Reading a minibinder interface, one mutation at a time

The target is a DUF1902 domain-containing protein, or possibly one domain of it.

Target sequence: MTKRRPPFGMPRSIVLLATPEGWRHSVLTEEGGMLCGRLADVAANTDPAEAQAAVAAMVAGLAHDFHEADVDVTWDPPREPGSWTAQITVATTPPSA

Its binding site centres on a strand that offers backbone hydrogen bonds to a partner, with a proline-rich loop and a helical surface nearby. Our binder is an 86-residue miniprotein.

Starting design: SNEPYLKGVDTSKMSDKVRKWFEEFVKSIAADSPIEPLGLEQNDEGDFFLYFVKDGQAYTLEVVEIKGNVYLYLYKDPALQELLDN

The two are predicted to dock like this:
Amino acid sequence: MTKRRPPFGMPRSIVLLATPEGWRHSVLTEEGGMLCGRLADVAANTDPAEAQAAVAAMVAGLAHDFHEADVDVTWDPPREPGSWTAQITVATTPPSA
Amino acid sequence: SNEPYLKGVDTSKMSDKVRKWFEEFVKSIAADSPIEPLGLEQNDEGDFFLYFVKDGQAYTLEVVEIKGNVYLYLYKDPALQELLDN
Repeated sequence: MTKRRPPFGMPRSIVLLATPEGWRHSVLTEEGGMLCGRLADVAANTDPAEAQAAVAAMVAGLAHDFHEADVDVTWDPPREPGSWTAQITVATTPPSA
Repeated sequence: SNEPYLKGVDTSKMSDKVRKWFEEFVKSIAADSPIEPLGLEQNDEGDFFLYFVKDGQAYTLEVVEIKGNVYLYLYKDPALQELLDN
């Protein structure tokens, strides 16, 4: 399998939107780009916590596969119905204590 | 494309799945102010690149398919901006 170069920058934050047609995401990347898509396997009526877990897993997979990075996703307090945001940080292994 | 926000853009090389998602996404970009499409290109890997201007700012929108999922990657394009300004 040929190694593919990363088509996008390192993810930095997520916006998750509930719509009547399903769940959409926008992921801000390190260089200021916006990676957008739909959660194809998540039904529109899915519980928001499940949709959040799904998009976090997707982002973590992309960071791992294309940037060789493990990330933590931290969800911000909700502000508006139907819209959620999260911050992404690179996971570091704590020093042995 | 027959869509007013993509006038003059040839989407004939896109599959129906990709074209519908792409057109829907560009419609959402153009909802608050129009875009000026500059061109659509496809690379050797089959990814699409739409170059456009919105509110004086140059952008590139990439269409990338990864493991059956379509992603739209939008960014301000400083190299394109410099070309337009000069």

The binder's fourth strand pairs with target residues M34 to C36. Its third strand reaches P7 in the target's loop and F66 on the helical surface, while its first helix lies against target C36, G37 and R38. Every structure and outcome here reflects how a prediction model sees the interface, and none is a laboratory measurement. Each step makes a mutation in the running best, which is initially the starting design.

Step 1. What happens when L72→D puts an acid in the binder's fourth strand? Result: predicted affinity is far lower. L72 makes a backbone hydrogen bond with target C36, and with aspartate the binder can no longer be placed reliably. Aspartate has the same backbone atoms, but it is charged and a poor strand former, so it may unsettle the strand that presents them.

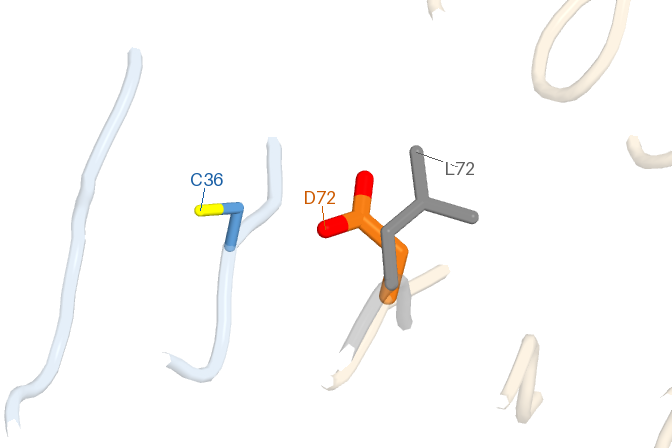
L72→D beside target C36, with the old side chain in gray, the new one in orange and the target in blue. The close-ups each come from a single predicted structure, whose polar contacts are dashed; the text counts only contacts that most of the models share.

Step 2. Next door, Y73→F removes a single hydroxyl. How does the binder respond? Result: it comes out behind in the prediction. Tyrosine nestles among target F8, T29, G33, M34 and L35 and hydrogen-bonds to T29 and the backbone of G9. Phenylalanine keeps most of the packing and adds target P7, but loses both hydrogen bonds, the likely source of the cost. Binder D47 also loses its salt bridge with target R4.

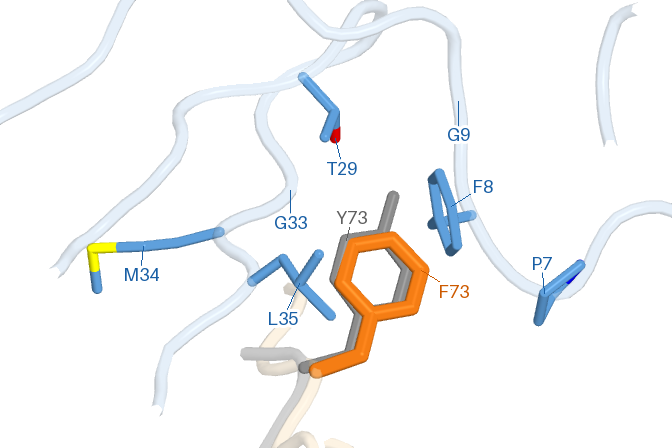
Y73→F among target P7, F8, G9, T29, G33, M34 and L35.

Step 3. What about Y73→Q, which offers a polar tip without a ring? Result: this is expected to be a much weaker binder. Where tyrosine both packs and hydrogen-bonds, glutamine yields no dependable binding arrangement. A flexible amide apparently cannot replace a ring that fills the space and holds its polar group in position.

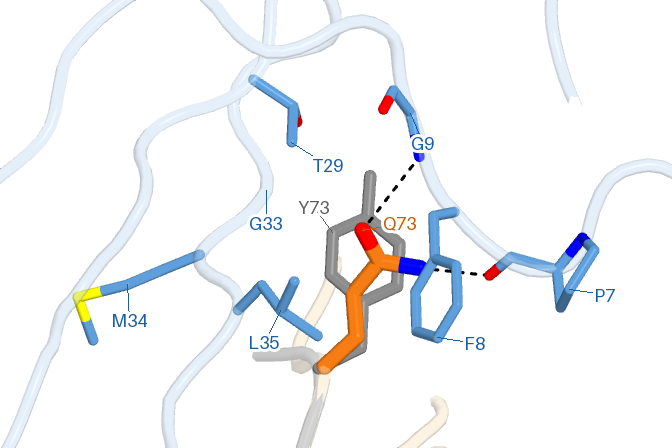
Y73→Q with target P7 to G9, T29 and G33 to L35.

Step 4. In the binder's first helix, what does the smaller ring of W21→Y do? Result: predicted affinity is about the same, and W21 stays. Tryptophan rests against target G37 and R38, whereas tyrosine keeps only R38. Elsewhere, binder I66 gains contact with target F8. The full breadth of the tryptophan ring seems unnecessary.

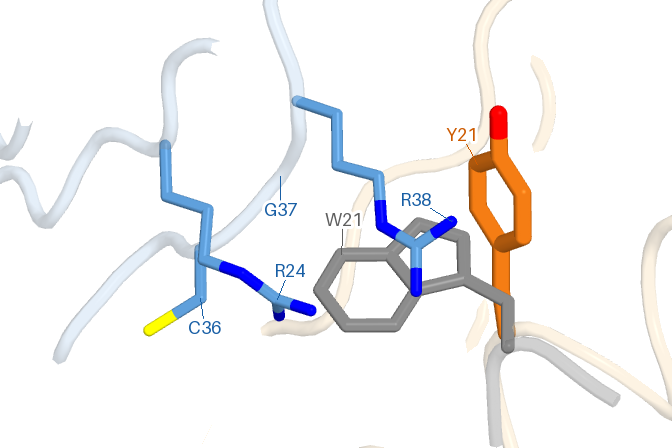
W21→Y near target R24, C36, G37 and R38.

Step 5. Back on the pairing strand, how does a large aromatic fare in L72→W? Result: it comes out far behind in the prediction. The complex with leucine's backbone bond to target C36 gives way to an uncertain placement. Tryptophan is hydrophobic and comfortable in strands, so its bulk is the more plausible problem.

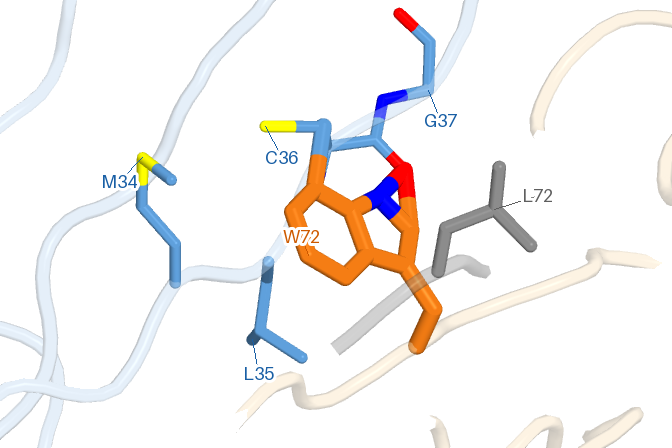
L72→W alongside target M34, L35, C36 and G37.

Step 6. And L72→H, with a smaller, more polar ring? Result: predicted affinity is again much lower. No reliable complex emerges to preserve the pairing with target C36. Aspartate, tryptophan and histidine together suggest that this position needs both leucine's shape and its nonpolar character, perhaps to support the binder's own fold.

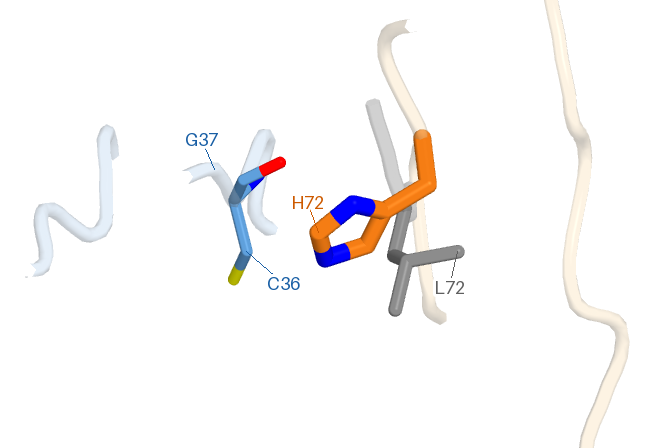
L72→H next to target C36 and G37.

Step 7. What does a purely aliphatic side chain do in Y73→L? Result: the design is expected to be a weaker binder. Of tyrosine's target partners, leucine retains only F8 and L35, and the hydrogen bonds disappear. The binder shifts: its W21 gains target C36, while its D47 and Y71 lose target R4 and L62, respectively. Leucine seems to anchor this spot only partly.

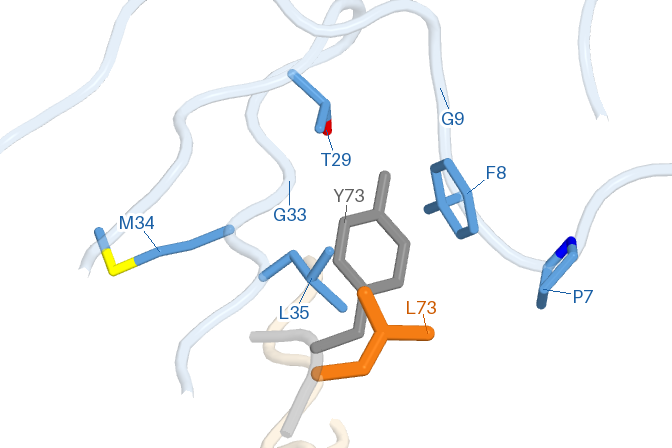
Y73→L amid target P7, F8, G9, T29 and G33 to L35.

Step 8. One residue along, how does the more flexible chain of L74→M compare? Result: it comes out about level in the prediction, so L74 remains. Both residues make the backbone hydrogen bond to target M34, which may be why either serves. Binder I66 picks up target F8, while the binder's D47 and Y71 again part from target R4 and L62, with little net effect.

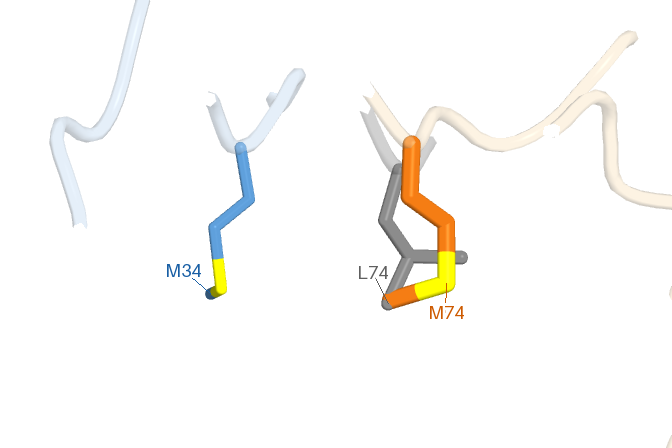
L74→M opposite target M34.

Step 9. Suppose W21→V removes the ring from that helix position altogether. What follows? Result: predicted affinity is essentially unchanged, and the mutation is not kept. Valine gives up target G37 and R38 and finds no lasting partner. Binder E24 also loses its salt bridge with target R38, while binder I66 gains target F8. Packing from position 21 appears to contribute little.

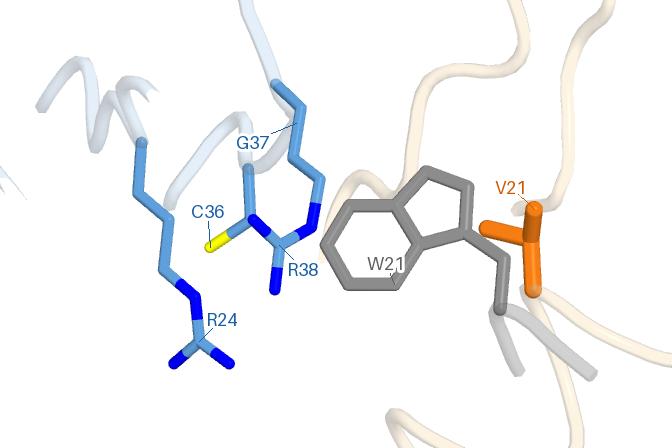
W21→V with target R24 and C36 to R38.

Step 10. On the binder's third strand, what comes of introducing a charge with I66→E? Result: predicted affinity is lower. Isoleucine lies against target F66, which glutamate only grazes. Binder K67 loses its salt bridge to target D65 and binder Y71 loses target L62, although binder N69 gains a hydrogen bond to the backbone of target A40. An acid probably suits neither the aromatic surface nor the acidic residue beside it.

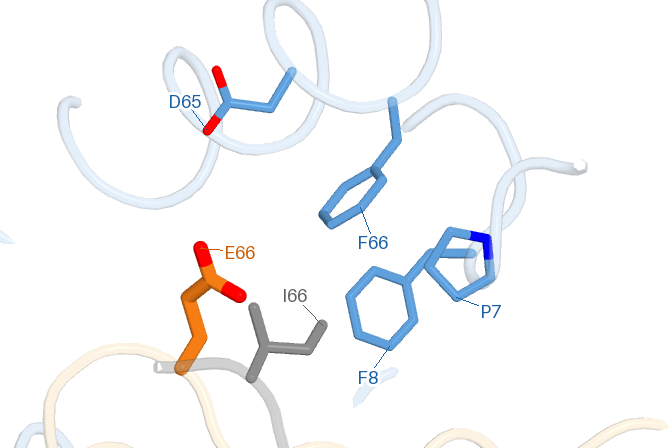
I66→E near target P7, F8, D65 and F66.

Step 11. Y71→T puts a small, strand-favoring residue in the fourth strand. Where does that leave the design? Result: it is expected to be a far weaker binder. Y71 spans target H25, L35 and L62, and with threonine the prediction settles on no trustworthy complex. A side chain long enough to reach both the target's strands and its helical surface seems important.

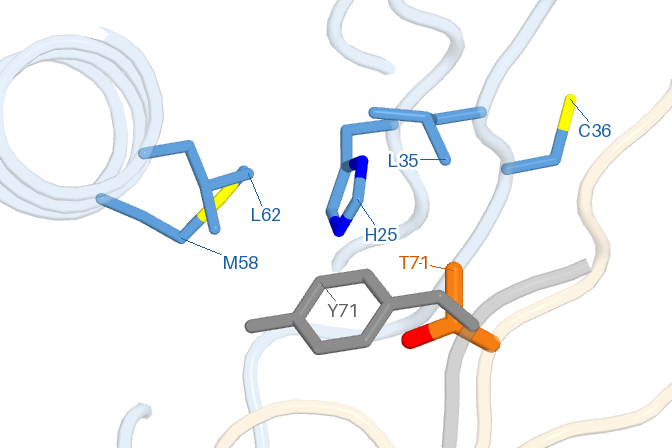
Y71→T among target H25, L35, C36, M58 and L62.

Step 12. What if E24→Y trades an acid for a ring in the first helix? Result: the design falls far behind in the prediction. E24 forms a salt bridge with target R38, whereas the tyrosine variant has no convincing docked position. Yet that bridge disappears in step 9 without a net penalty, so the contacts alone do not explain this drop.

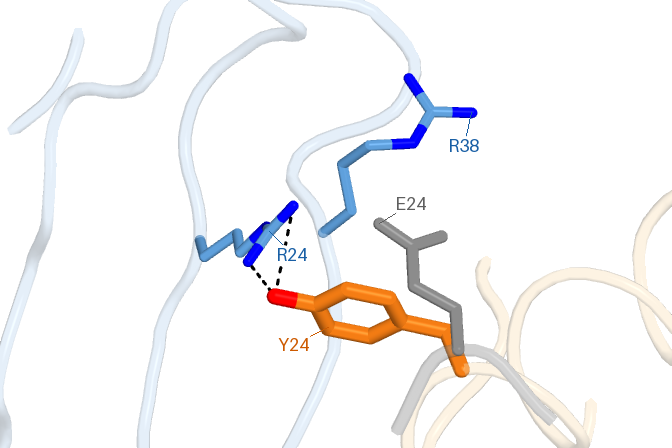
E24→Y beside target R24 and R38.

Step 13. How does neutralizing a binder loop residue with E45→Q play out? Result: predicted affinity holds about steady, and E45 stays. Glutamate only brushes target R4 and R5, and glutamine has no persistent contact. Binder D47 loses target R4 and binder Y71 loses target L62, again suggesting that these two contacts are dispensable in this design.

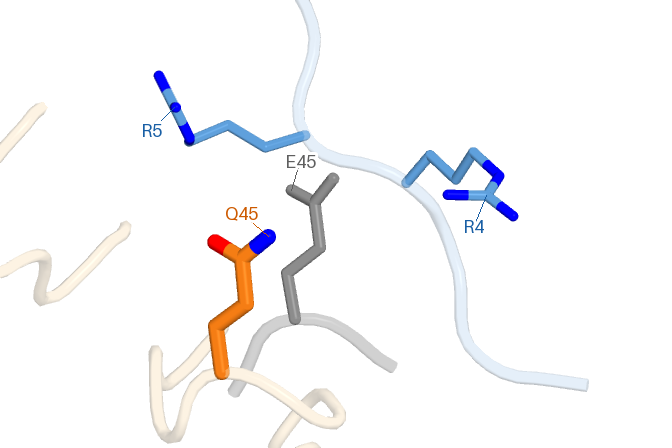
E45→Q near target R4 and R5.

Step 14. E62→R reverses a charge on the third strand. Which way does the prediction move? Result: predicted affinity is much higher, and this becomes the running best. Glutamate hardly reaches target P7, while arginine settles against it, and binder I66 gains target F8. Arginine also sits near the target's positively charged R4, so charge alone would suggest the opposite outcome. Better packing along the loop may outweigh the repulsion.

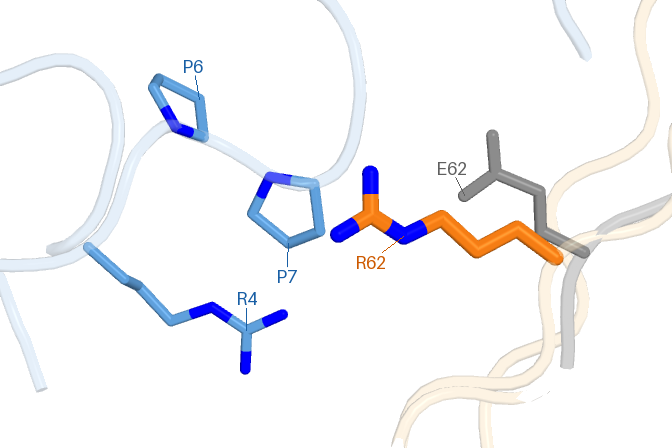
E62→R with target R4, P6 and P7.

Step 15. With arginine in place, what does the branched hydrocarbon of R62→I do? Result: it comes out far behind the running best in the prediction. Isoleucine removes the like-charge pairing but contacts target P6 instead of P7. Binder V64 also loses P7, binder Y71 loses target L62, and binder E45 loses a salt bridge it now makes with target R4. Reach and shape probably count for more here than hydrophobicity.

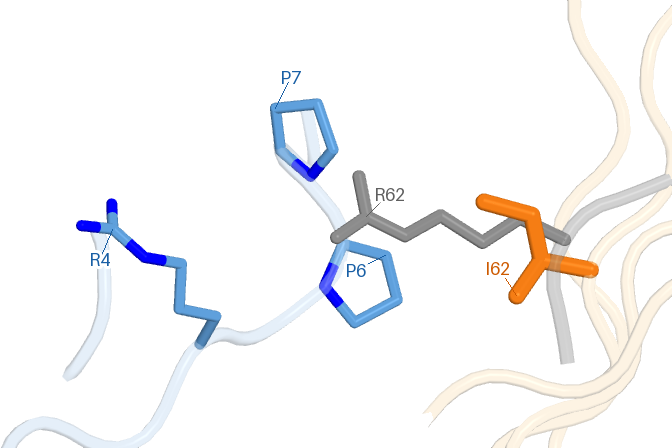
R62→I beside target R4, P6 and P7.

Step 16. Further along the fourth strand, what is the effect of Y75→K? Result: the design is expected to be a stronger binder, and K75 joins R62 in the running best. Tyrosine merely skims target G33, whereas lysine forms a salt bridge with target E31. Exchanging a little-used ring for a complementary charge plausibly explains the gain.

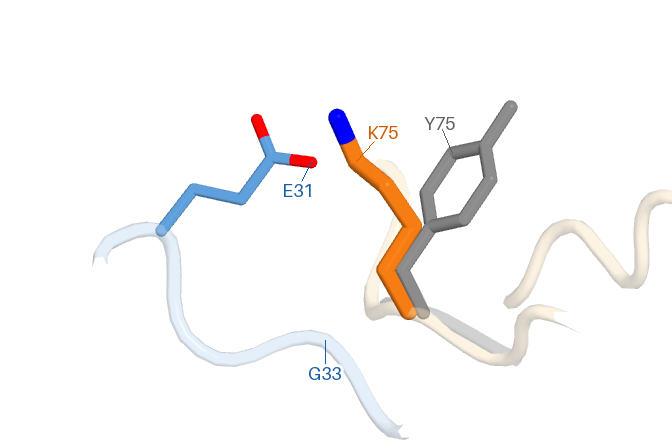
Y75→K near target E31 and G33.

Step 17. Returning to the first helix, how does an acid fare in W21→E? Result: it comes out ahead in the prediction and is carried forward. In the preceding design, tryptophan leans on target R24, G37 and R38. Glutamate replaces that packing with a salt bridge to R38, while binder I66 loses a contact with target L62. Since tyrosine and valine change little in the earlier background, the benefit probably comes from charge rather than smaller size.

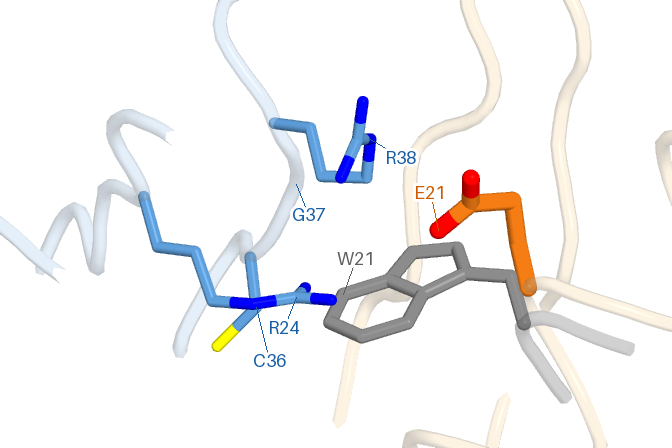
W21→E facing target R24, C36, G37 and R38.

Step 18. R62→K keeps the positive charge but changes the group carrying it. What happens? Result: predicted affinity is lower, so R62 stays. Like arginine, lysine lies against target P7 and near R4, and it adds a hydrogen bond to the P7 backbone. Binder V64 and Y71 gain target F8 and binder K75 gains target G33, while Y71 loses target L62. These contacts do not readily explain the decline, though arginine's broad, flat tip may fit the loop better.

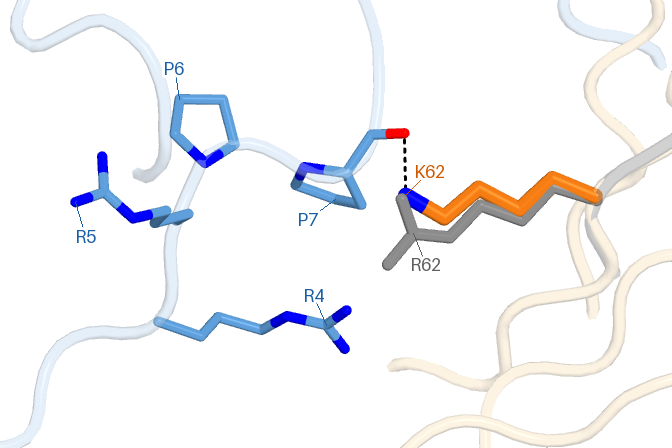
R62→K alongside target R4, R5, P6 and P7.

Step 19. What if Y73→T keeps a hydroxyl but carries it on a short side chain? Result: this is expected to be a much weaker binder, and Y73 is retained. In the running best, tyrosine has its original contacts and also touches and hydrogen-bonds to target E31. Threonine keeps only target F8 and L35, with none of the hydrogen bonds, and binder K75 moves its packing from target E31 to G33. The hydroxyl presumably needs the ring's length to reach its partners.

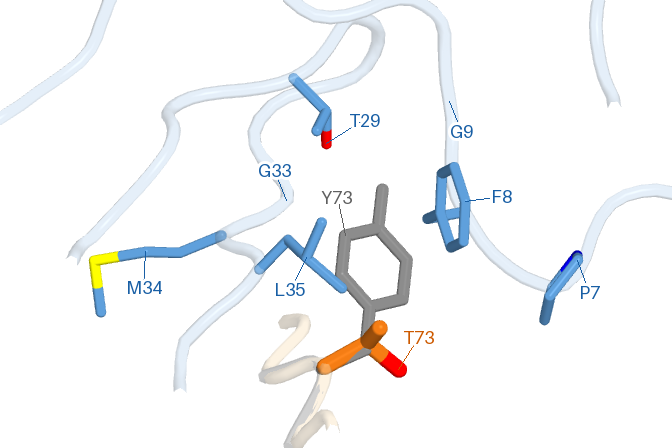
Y73→T among target P7, F8, G9, T29, G33, M34 and L35.

The best design overall comes from step 17 and combines E62→R, Y75→K and W21→E. Its predicted affinity is far higher than that of the start, and its interface is modelled with confidence.

Final design: SNEPYLKGVDTSKMSDKVRKEFEEFVKSIAADSPIEPLGLEQNDEGDFFLYFVKDGQAYTLRVVEIKGNVYLYLKKDPALQELLDN

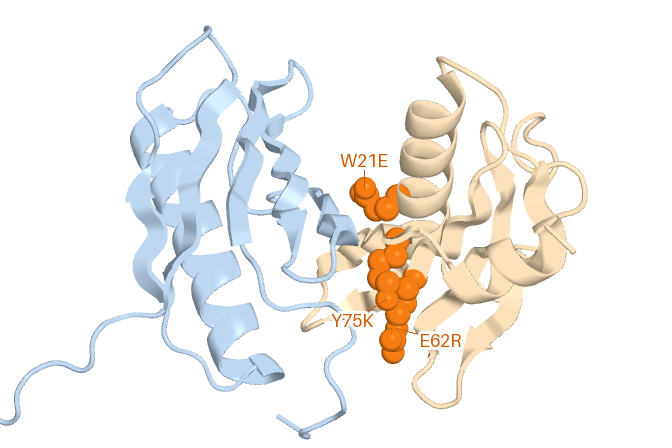
The whole final complex, with the target in pale blue, the binder in pale orange and the side chains that differ from the start as orange spheres.

So what does this target want from a binder? The predictions favor a strand that pairs with target C36 and M34 through the backbones of binder positions 72 and 74. Position 72 prefers leucine to aspartate, histidine or tryptophan, while 74 accepts leucine or methionine. Two binder tyrosines appear to anchor that strand. Y71 covers target H25, L35, M58 and L62, and Y73 combines ring packing with hydrogen bonds to target G9, T29 and E31.

Around this centre, the predictions favor arginine at binder position 62 against target P7, and a hydrophobic residue such as isoleucine at 66 against target F8 and F66. At the edges they favor complementary charges, with binder K75 meeting target E31 and binder E21 meeting target R38. The changes to avoid in the binder, by the same predictions, are shrinking either anchoring tyrosine, removing the hydroxyl of Y73, placing an acid at 62, 66 or 72, substituting isoleucine or even lysine for R62, and putting tyrosine in place of E24.